Client: The target is a C-type lectin domain-containing protein from Panagrolaimus davidi: MISTTVVYAVPECPTGMLQYPPVPPAKCYAFITTLATFSQALDDCRNASQDLSSIHDAFINMVLEGEGEFSFRETDTFWIGANSLTKNWTWTDGSKVDFSDWKRGANLGVLNQCGVMNTRTGLWDMIACNETRPYICASDLFE

The starting design is a 63-residue minibinder: MREKIIELLKILSKKVLKGKGERLRKRYERFIEEAASVENEEEFKELAKKIANLHQFYEKRRR

Structure prediction before any mutation:
């Protein structure tokens, strides 16, 4: 027990990931430029112990829009964890559906769809889950 | 006290979001207006913190 300053090391996200908020509790986001179907993207995130990103307020939505615009310059949309593969729209990470930013005219009654965010507007859209897009993986960074 | 914080956030938003386009600036200004309208002091502090975190993000990544 010689190295006594054990308690207050501040955890950080792995290099190359976006940490937000800047100080824990936060999340670590990986912006993956490989094009994948929704299910391939989900499997890839989970293989890295992450999940497709959920979004729970307008602040994180604006952050993901901004970083997505920078990271995904050649595509207009990227996968987020929103999907209607079951009876309702849910997040793949199982978190509460307590925020949305769907584009005007989105029809949430259409099932078997997967959610994307537009890099230029930050608004969400739904598309066929077998289309290919870049994507965002997220994981928790606890204090 | 909170009026000074709101004024500072407005000044910072103009500097950080310069060149990001009207839609981002308008969304950011709505966050500031929402913070200005809340009566609960703890809710105000939480919103102001979120706005400040957003300033930091866009300042660092405005390429």
């Amino acid at each position: 027990m010689i190295s006594t300053t054990v308690v207050y090391a501040v955890p950080e996200c792995p290099t190359g990931m976006l940490q937000y908020p800047p100080v824990p509790p936060a999340k670590c986001y990986a912006f993956i430029t490989t094009l994948a179907t929704f299910s391939q993207a989900l499997d890839d995130c989970r293989n890295a112990s992450q999940d497709l990103s959920s979004i729970h307020d307008a602040f994180i939505n604006m952050v993901l829009e901004g970083e997505g615009e920078f990271s995904f310059r050649e595509t207009d949309t990227f996968w987020i964890g929103a999907n209607s593969l079951t009876k309702n729209w849910t997040w793949t990470d199982g978190s509460k559906v307590d925020f949305s930013d769907w584009k005007r005219g989105a029809n949430l009654g259409v099932l078997n769809q997967c959610g994307v965010m537009n890099t230029r507007t930050g608004l969400w859209d739904m598309i066929a889950c077998n289309e290919t897009r870049p994507y965002i993986c997220a994981s928790d960074l606890f204090e | 006290m909170r009026e000074k914080i709101i004024e500072l956030l407005k000044i910072l938003s103009k500097k950080v979001l310069k060149g990001k386009g009207e839609r981002l600036r308008k969304r950011y200004e709505r966050f500031i207006e929402e913070a200005a309208s809340v009566e609960n002091e703890e809710e105000f502090k939480e919103l102001a913190k979120k706005i400040a975190n957003l300033h930091q993000f866009y300042e660092k990544r405005r390429r």

How does it sit?

Consultant: The structures and binding effects here are all computed, and none comes from experiment. Binder helices 2 and 3 cover a hydrophobic patch, with F31, L47 and I51 against target F59, and L24, R27, L54 and Y58 against target M62. Around it, binder R23, K50 and R61 form salt bridges with target E65, D57 and E67, respectively. Each variant is compared with its parent, the best design so far.

Client: What does R61W do? That helix 3 arginine pairs with target E67.

Consultant: It is predicted to weaken binding greatly, and the variant has no reliable placement on the target. Tryptophan is bulky and uncharged, so losing the salt bridge is a likely cause.

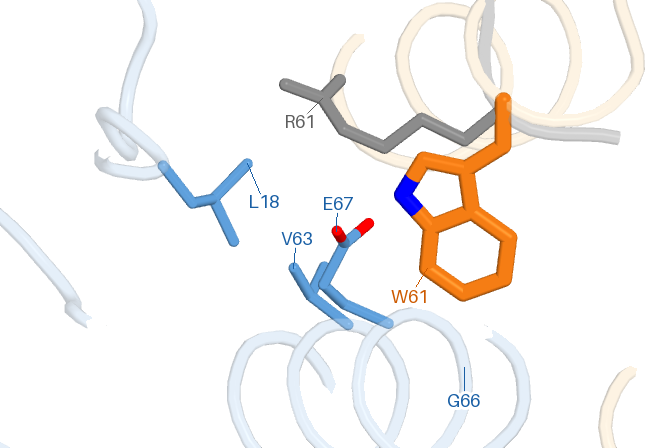
Binder change R61W, with the old side chain gray, the new one orange, and target L18, V63, G66 and E67 blue. Only one of the repeated predictions is pictured each time, with dashes for its possible hydrogen bonds; the discussion ignores those that don't recur across predictions.

Client: What about L24K with R63A? L24 in helix 2 touches target M62, while R63 at the binder's tail has no lasting contact.

Consultant: Predicted binding is about the same, so the parent stays. K24 still touches target M62 and adds a salt bridge to target E69, while A63 stays free. Binder N53 and F57 lose contact with target Y20 and E67, respectively, which may offset the gain.

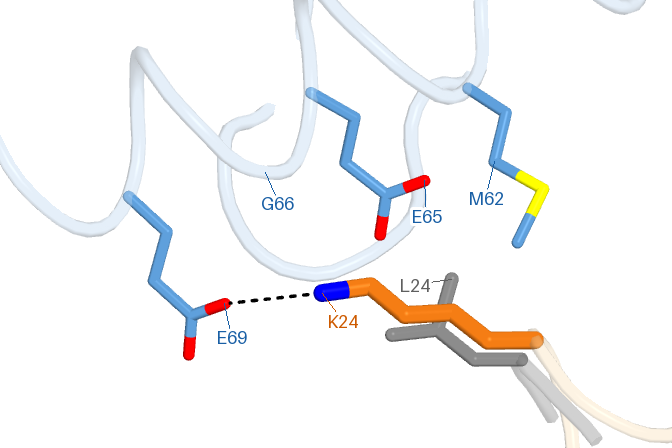
L24K beside target M62, E65, G66 and E69.

Client: And K50I with N53W, in helix 3? K50 pairs with target D57 and lies against target F59; N53 meets target Y20 and P22.

Consultant: The modelled interface deteriorates sharply, leaving no dependable pose. Isoleucine cannot keep the salt bridge, and tryptophan may crowd the target's proline-rich loop, but their effects cannot be separated.

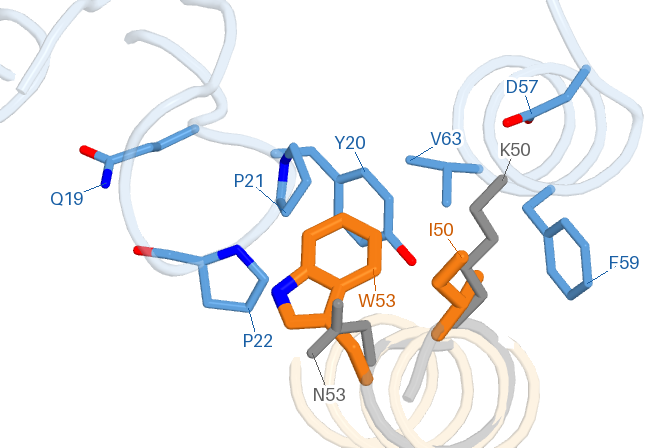
K50I and N53W laid onto the parent's pose, near target Y20, P22, D57 and F59.

Client: I51 in helix 3 rests against target F59. How does I51R fare?

Consultant: Predicted binding is far weaker, with no convincing bound arrangement. A long, charged side chain probably fits poorly in the hydrophobic space beside that ring.

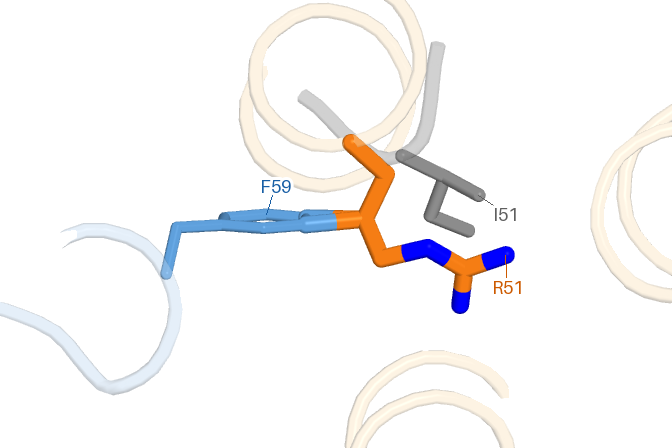
I51R beside target F59.

Client: And L54E? This helix 3 leucine touches target M62, and its backbone hydrogen-bonds to target Y20.

Consultant: It is predicted to be very harmful, and the binder's position becomes uncertain. Burying a carboxylate in the hydrophobic patch would plausibly cost it its water without supplying a partner charge.

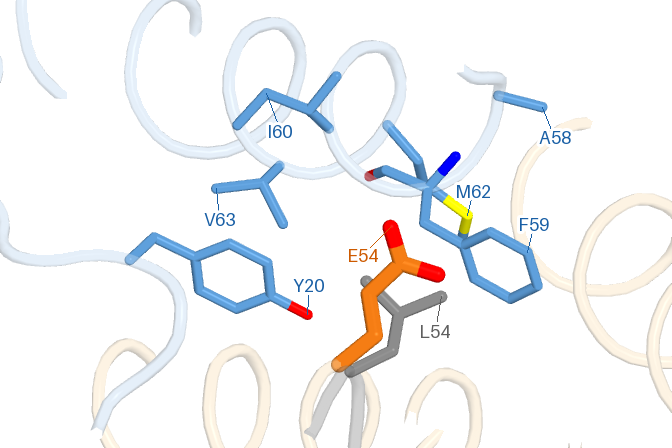
L54E laid onto the parent's pose, among target Y20, F59, M62 and V63.

Client: What about R27K with L47I? R27 in helix 2 leans on target M62, and L47 in helix 3 on target F59.

Consultant: The pair is predicted to strengthen binding, and both changes carry forward. K27 forms a salt bridge with target E65 and a hydrogen bond to the backbone of target T121, while I47 only grazes target F59. Binder R23 also settles against target E65. The new polar contacts are a plausible reason, though neither change is tested alone.

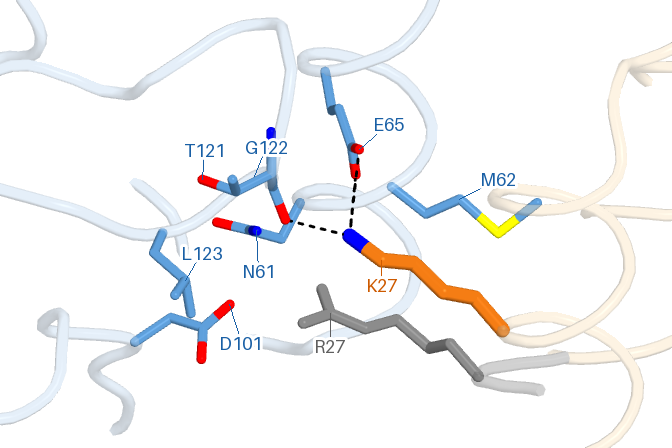
R27K near target M62, E65, D101 and T121.

Client: How about N53I with Y58I, in helix 3? In this parent, N53 touches target P21 and P22, and Y58 touches target M62.

Consultant: Predicted binding is much weaker, and no trustworthy pose emerges. Losing the aromatic cover over the methionine may matter, as may putting two beta-branched residues into one helix.

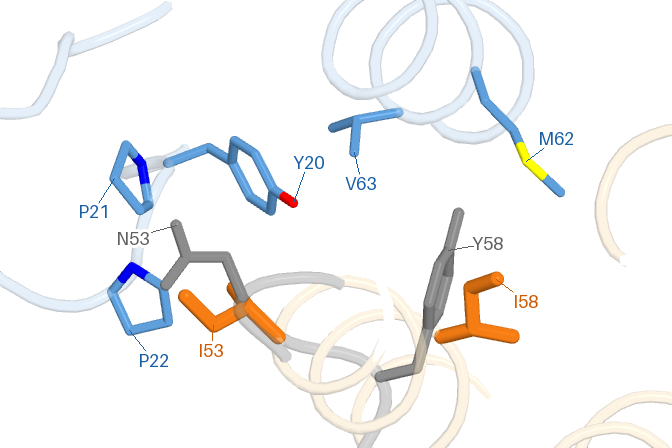
N53I and Y58I near target Y20, P21, P22, M62 and V63.

Client: Take K15I, L24K and F57Y together. K15 in helix 1 has no stable contact, L24 meets target M62, and F57 in helix 3 lies against target L18, Y20 and V63.

Consultant: They are predicted to diminish binding. I15 stays off the target, K24 adds salt bridges to target E65 and E69, and Y57 hydrogen-bonds to target E67. However, binder R23 loses contacts, including the bridge it makes to target E69 in the parent. K24 may compete with it, though any of the changes could be responsible.

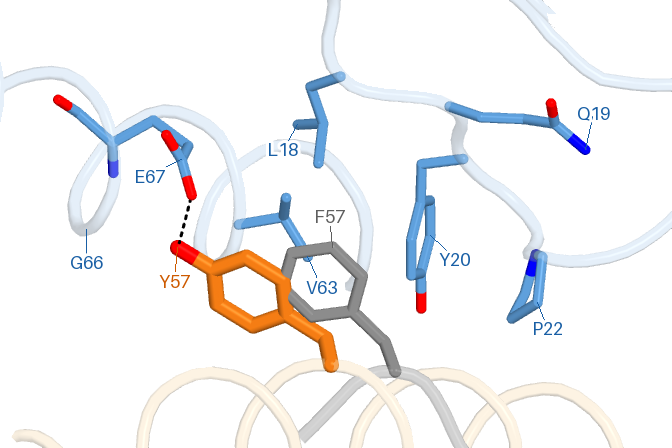
F57Y near target L18, Y20, V63 and E67.

Client: What about L24F alone, at that same contact with target M62?

Consultant: The modelled interface deteriorates. F24 reaches target M62, E65 and G66, but binder Y58 leaves target M62 and binder L54 loses its hydrogen bond to target Y20. The larger ring seems to disturb how helix 3 sits.

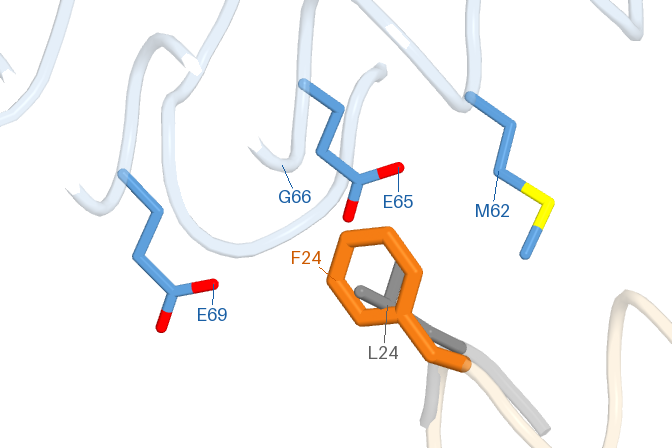
L24F beside target M62, E65, G66 and E69.

Client: And L54V? Here L54 contacts target Y20 and F59 and still makes its backbone hydrogen bond.

Consultant: This change is predicted to weaken binding. V54 touches target F59 and M62, but both it and binder F57 lose target Y20. Valine is hydrophobic, yet probably too short to fill the space as leucine does.

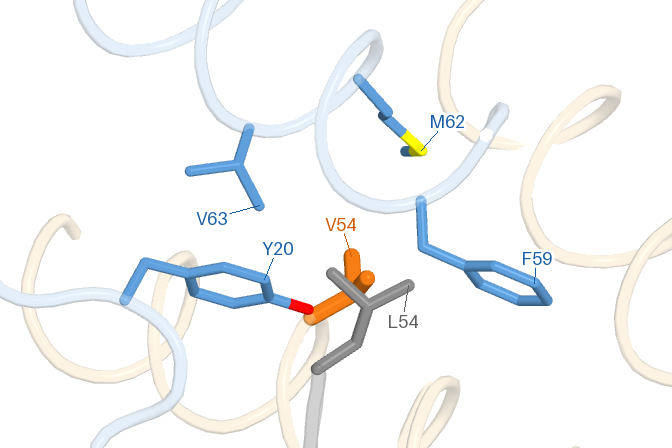
L54V among target Y20, F59, M62 and V63.

Client: What happens with E34A, I51S and F57Y? E34 in helix 2 has no regular partner on the target, I51 brushes target F59, and F57 meets target L18, Y20 and V63.

Consultant: The combination is predicted to be very harmful. A34 stays free, S51 skims target F59, and Y57 hydrogen-bonds to target E67. Binder K27 gains a bridge to target D101, while binder R23 loses its links to target E69 and the target R120 backbone. Those losses, or a polar serine at the hydrophobic patch, may outweigh the gains.

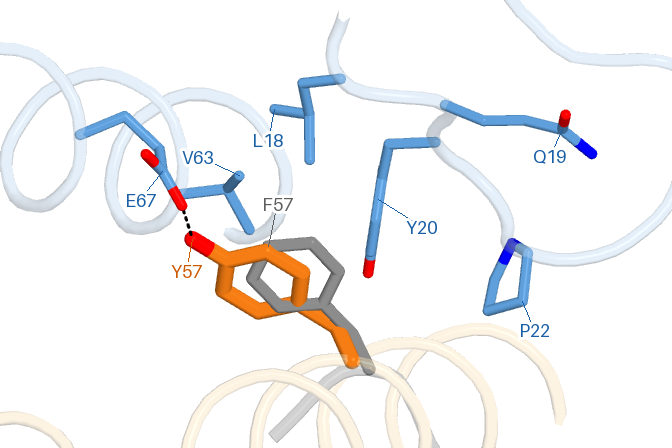
F57Y beside target L18, Y20, P22, V63 and E67.

Client: And I51V with K60S? These helix 3 residues make only light contact, with target F59 and P22 respectively.

Consultant: Predicted binding is weaker. V51 still grazes target F59, and S60 has no persistent contact. Both side chains shrink, but the contacts explain little.

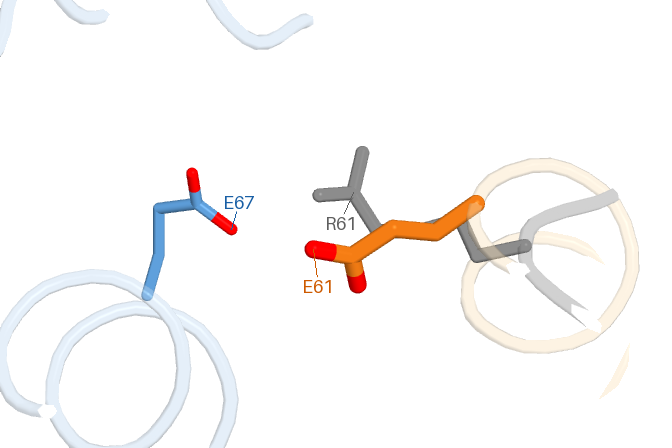
R61E beside target E67.

Client: What about N53Q, Q56M and F57L, all in helix 3? N53 touches target P21 and P22, Q56 target P22, and F57 target L18, Y20 and V63.

Consultant: Before that, the order needs correcting: R61E, which replaces the arginine paired with target E67, comes ahead of I51V with K60S, on the same parent. R61E is predicted to diminish binding severely and leaves no reliable pose, probably because like charges now face each other. Neither variant carries forward.

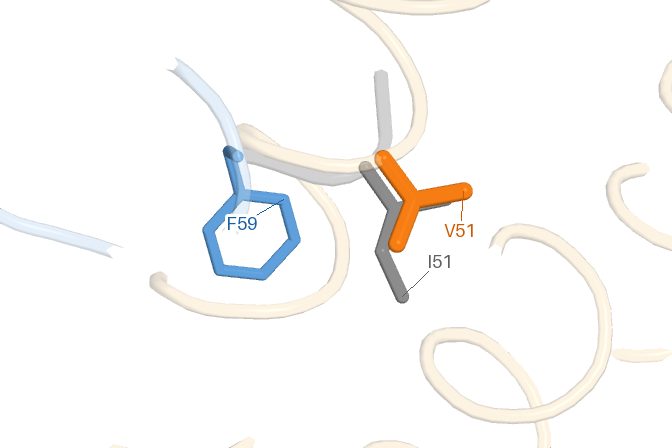
I51V beside target F59.

Client: And N53Q, Q56M and F57L?

Consultant: The modelled interface deteriorates greatly, and the binder cannot be placed with confidence. Leucine may cover the hydrophobic surface less well than phenylalanine, but the other changes could contribute.

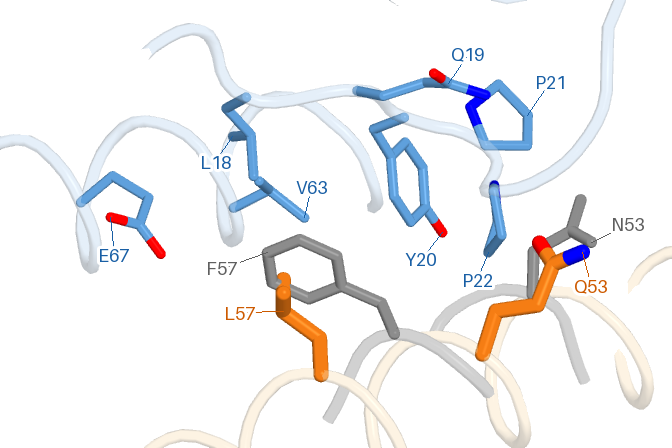
F57L and N53Q near target L18, Y20, P21, P22 and V63.

Client: What does S13G do? S13 sits in helix 1 without a lasting target contact.

Consultant: It is predicted to boost binding and joins the parent. G13 stays off the target too, but binder L17 now reaches target M62 as binder Y28 eases away from it, and binder R23 hydrogen-bonds to the target T119 backbone. The effect appears indirect, perhaps through a shift in helix packing.

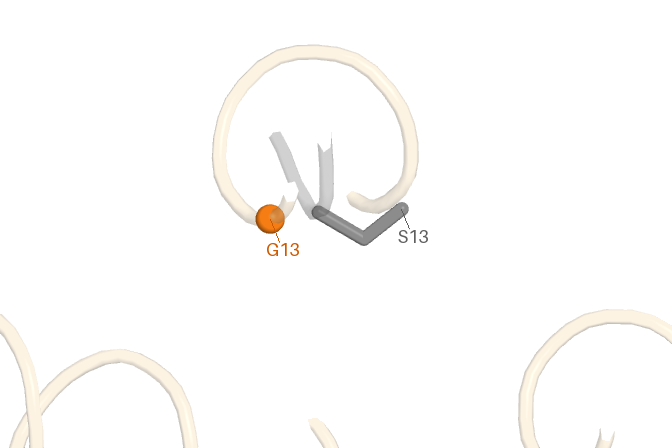
S13G, with no target residue close enough to be drawn.

Client: How about Y28E, N53S and R63T? Y28 in helix 2 skims target M62, N53 touches target P22, and R63 is free.

Consultant: Together they are predicted to be helpful, and all carry forward. E28 lightly touches target M62, S53 grazes target Y20 and P22, and T63 stays free. Binder I51 and L54 gain packing against target F59 and M62, respectively. Smaller side chains at the rim may let the centre sit closer.

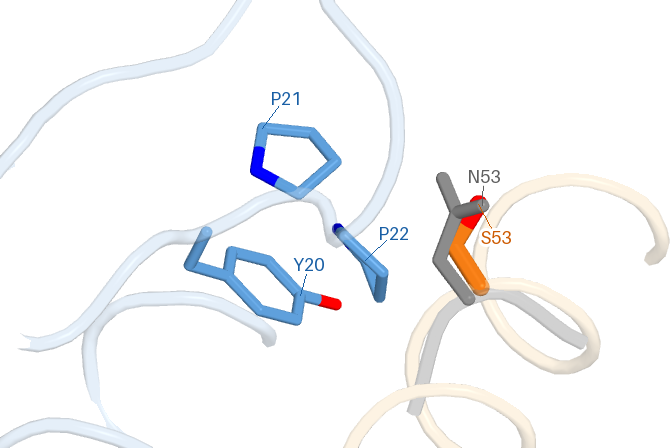
N53S beside target Y20, P21 and P22.

Client: And E28F with S53N, replacing those light contacts with target M62, Y20 and P22?

Consultant: Predicted binding is far weaker. F28 only brushes target M62, N53 sits more firmly against target Y20 and P22, and binder K27 gains contact with target M62. This fits a preference for less bulk at the rim, although the contacts do not explain so large a drop.

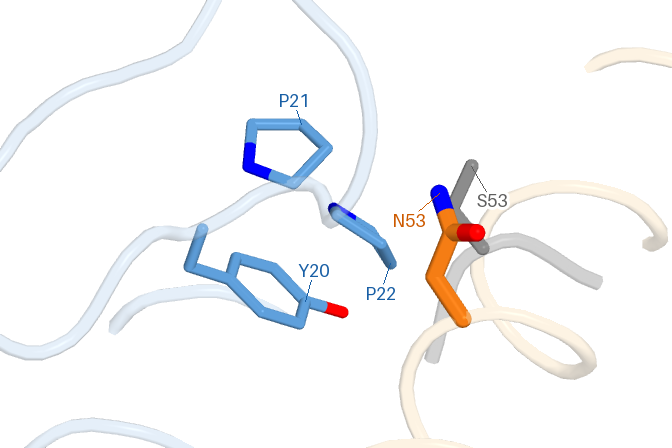
S53N beside target Y20, P21 and P22.

Client: Which design is best overall?

Consultant: The one carrying S13G, R27K, Y28E, L47I, N53S and R63T: MREKIIELLKILGKKVLKGKGERLRKKEERFIEEAASVENEEEFKEIAKKIASLHQFYEKRRT

Its predicted binding is far stronger than the starting design's, and its interface is modelled with confidence.

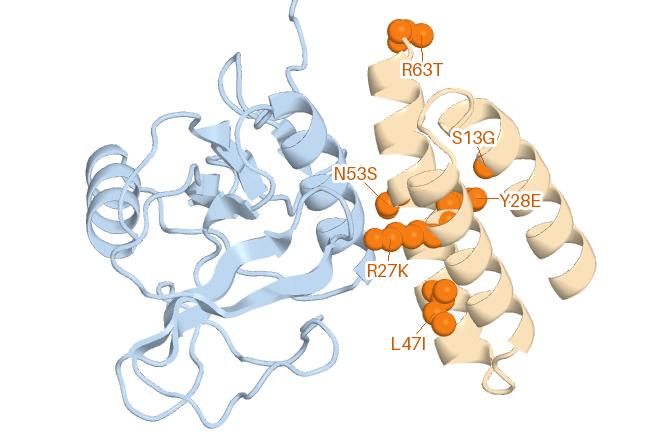
The final complex, with the target pale blue, the binder pale orange, and side chains that differ from the start as orange spheres.

Client: What does this target want from a binder?

Consultant: The predictions favor a snug hydrophobic centre, with binder L17, L24, F31, I51, L54 and Y58 over target F59 and M62, and binder F57 against target L18, Y20 and V63. Around it they favor positive charges facing the target's acids: binder R23 with target E65 and E69, K27 with target E65, K50 with target D57, and R61 with target E67. Glycine is favored at binder position 13, while K27, E28 and S53 have support only alongside other changes.

They disfavor charge at binder positions 51 and 54, a shorter valine at 54, a phenylalanine at 24, and an aromatic or acidic residue at 61. Extra contacts alone do not ensure stronger predicted binding, especially when existing ones are lost.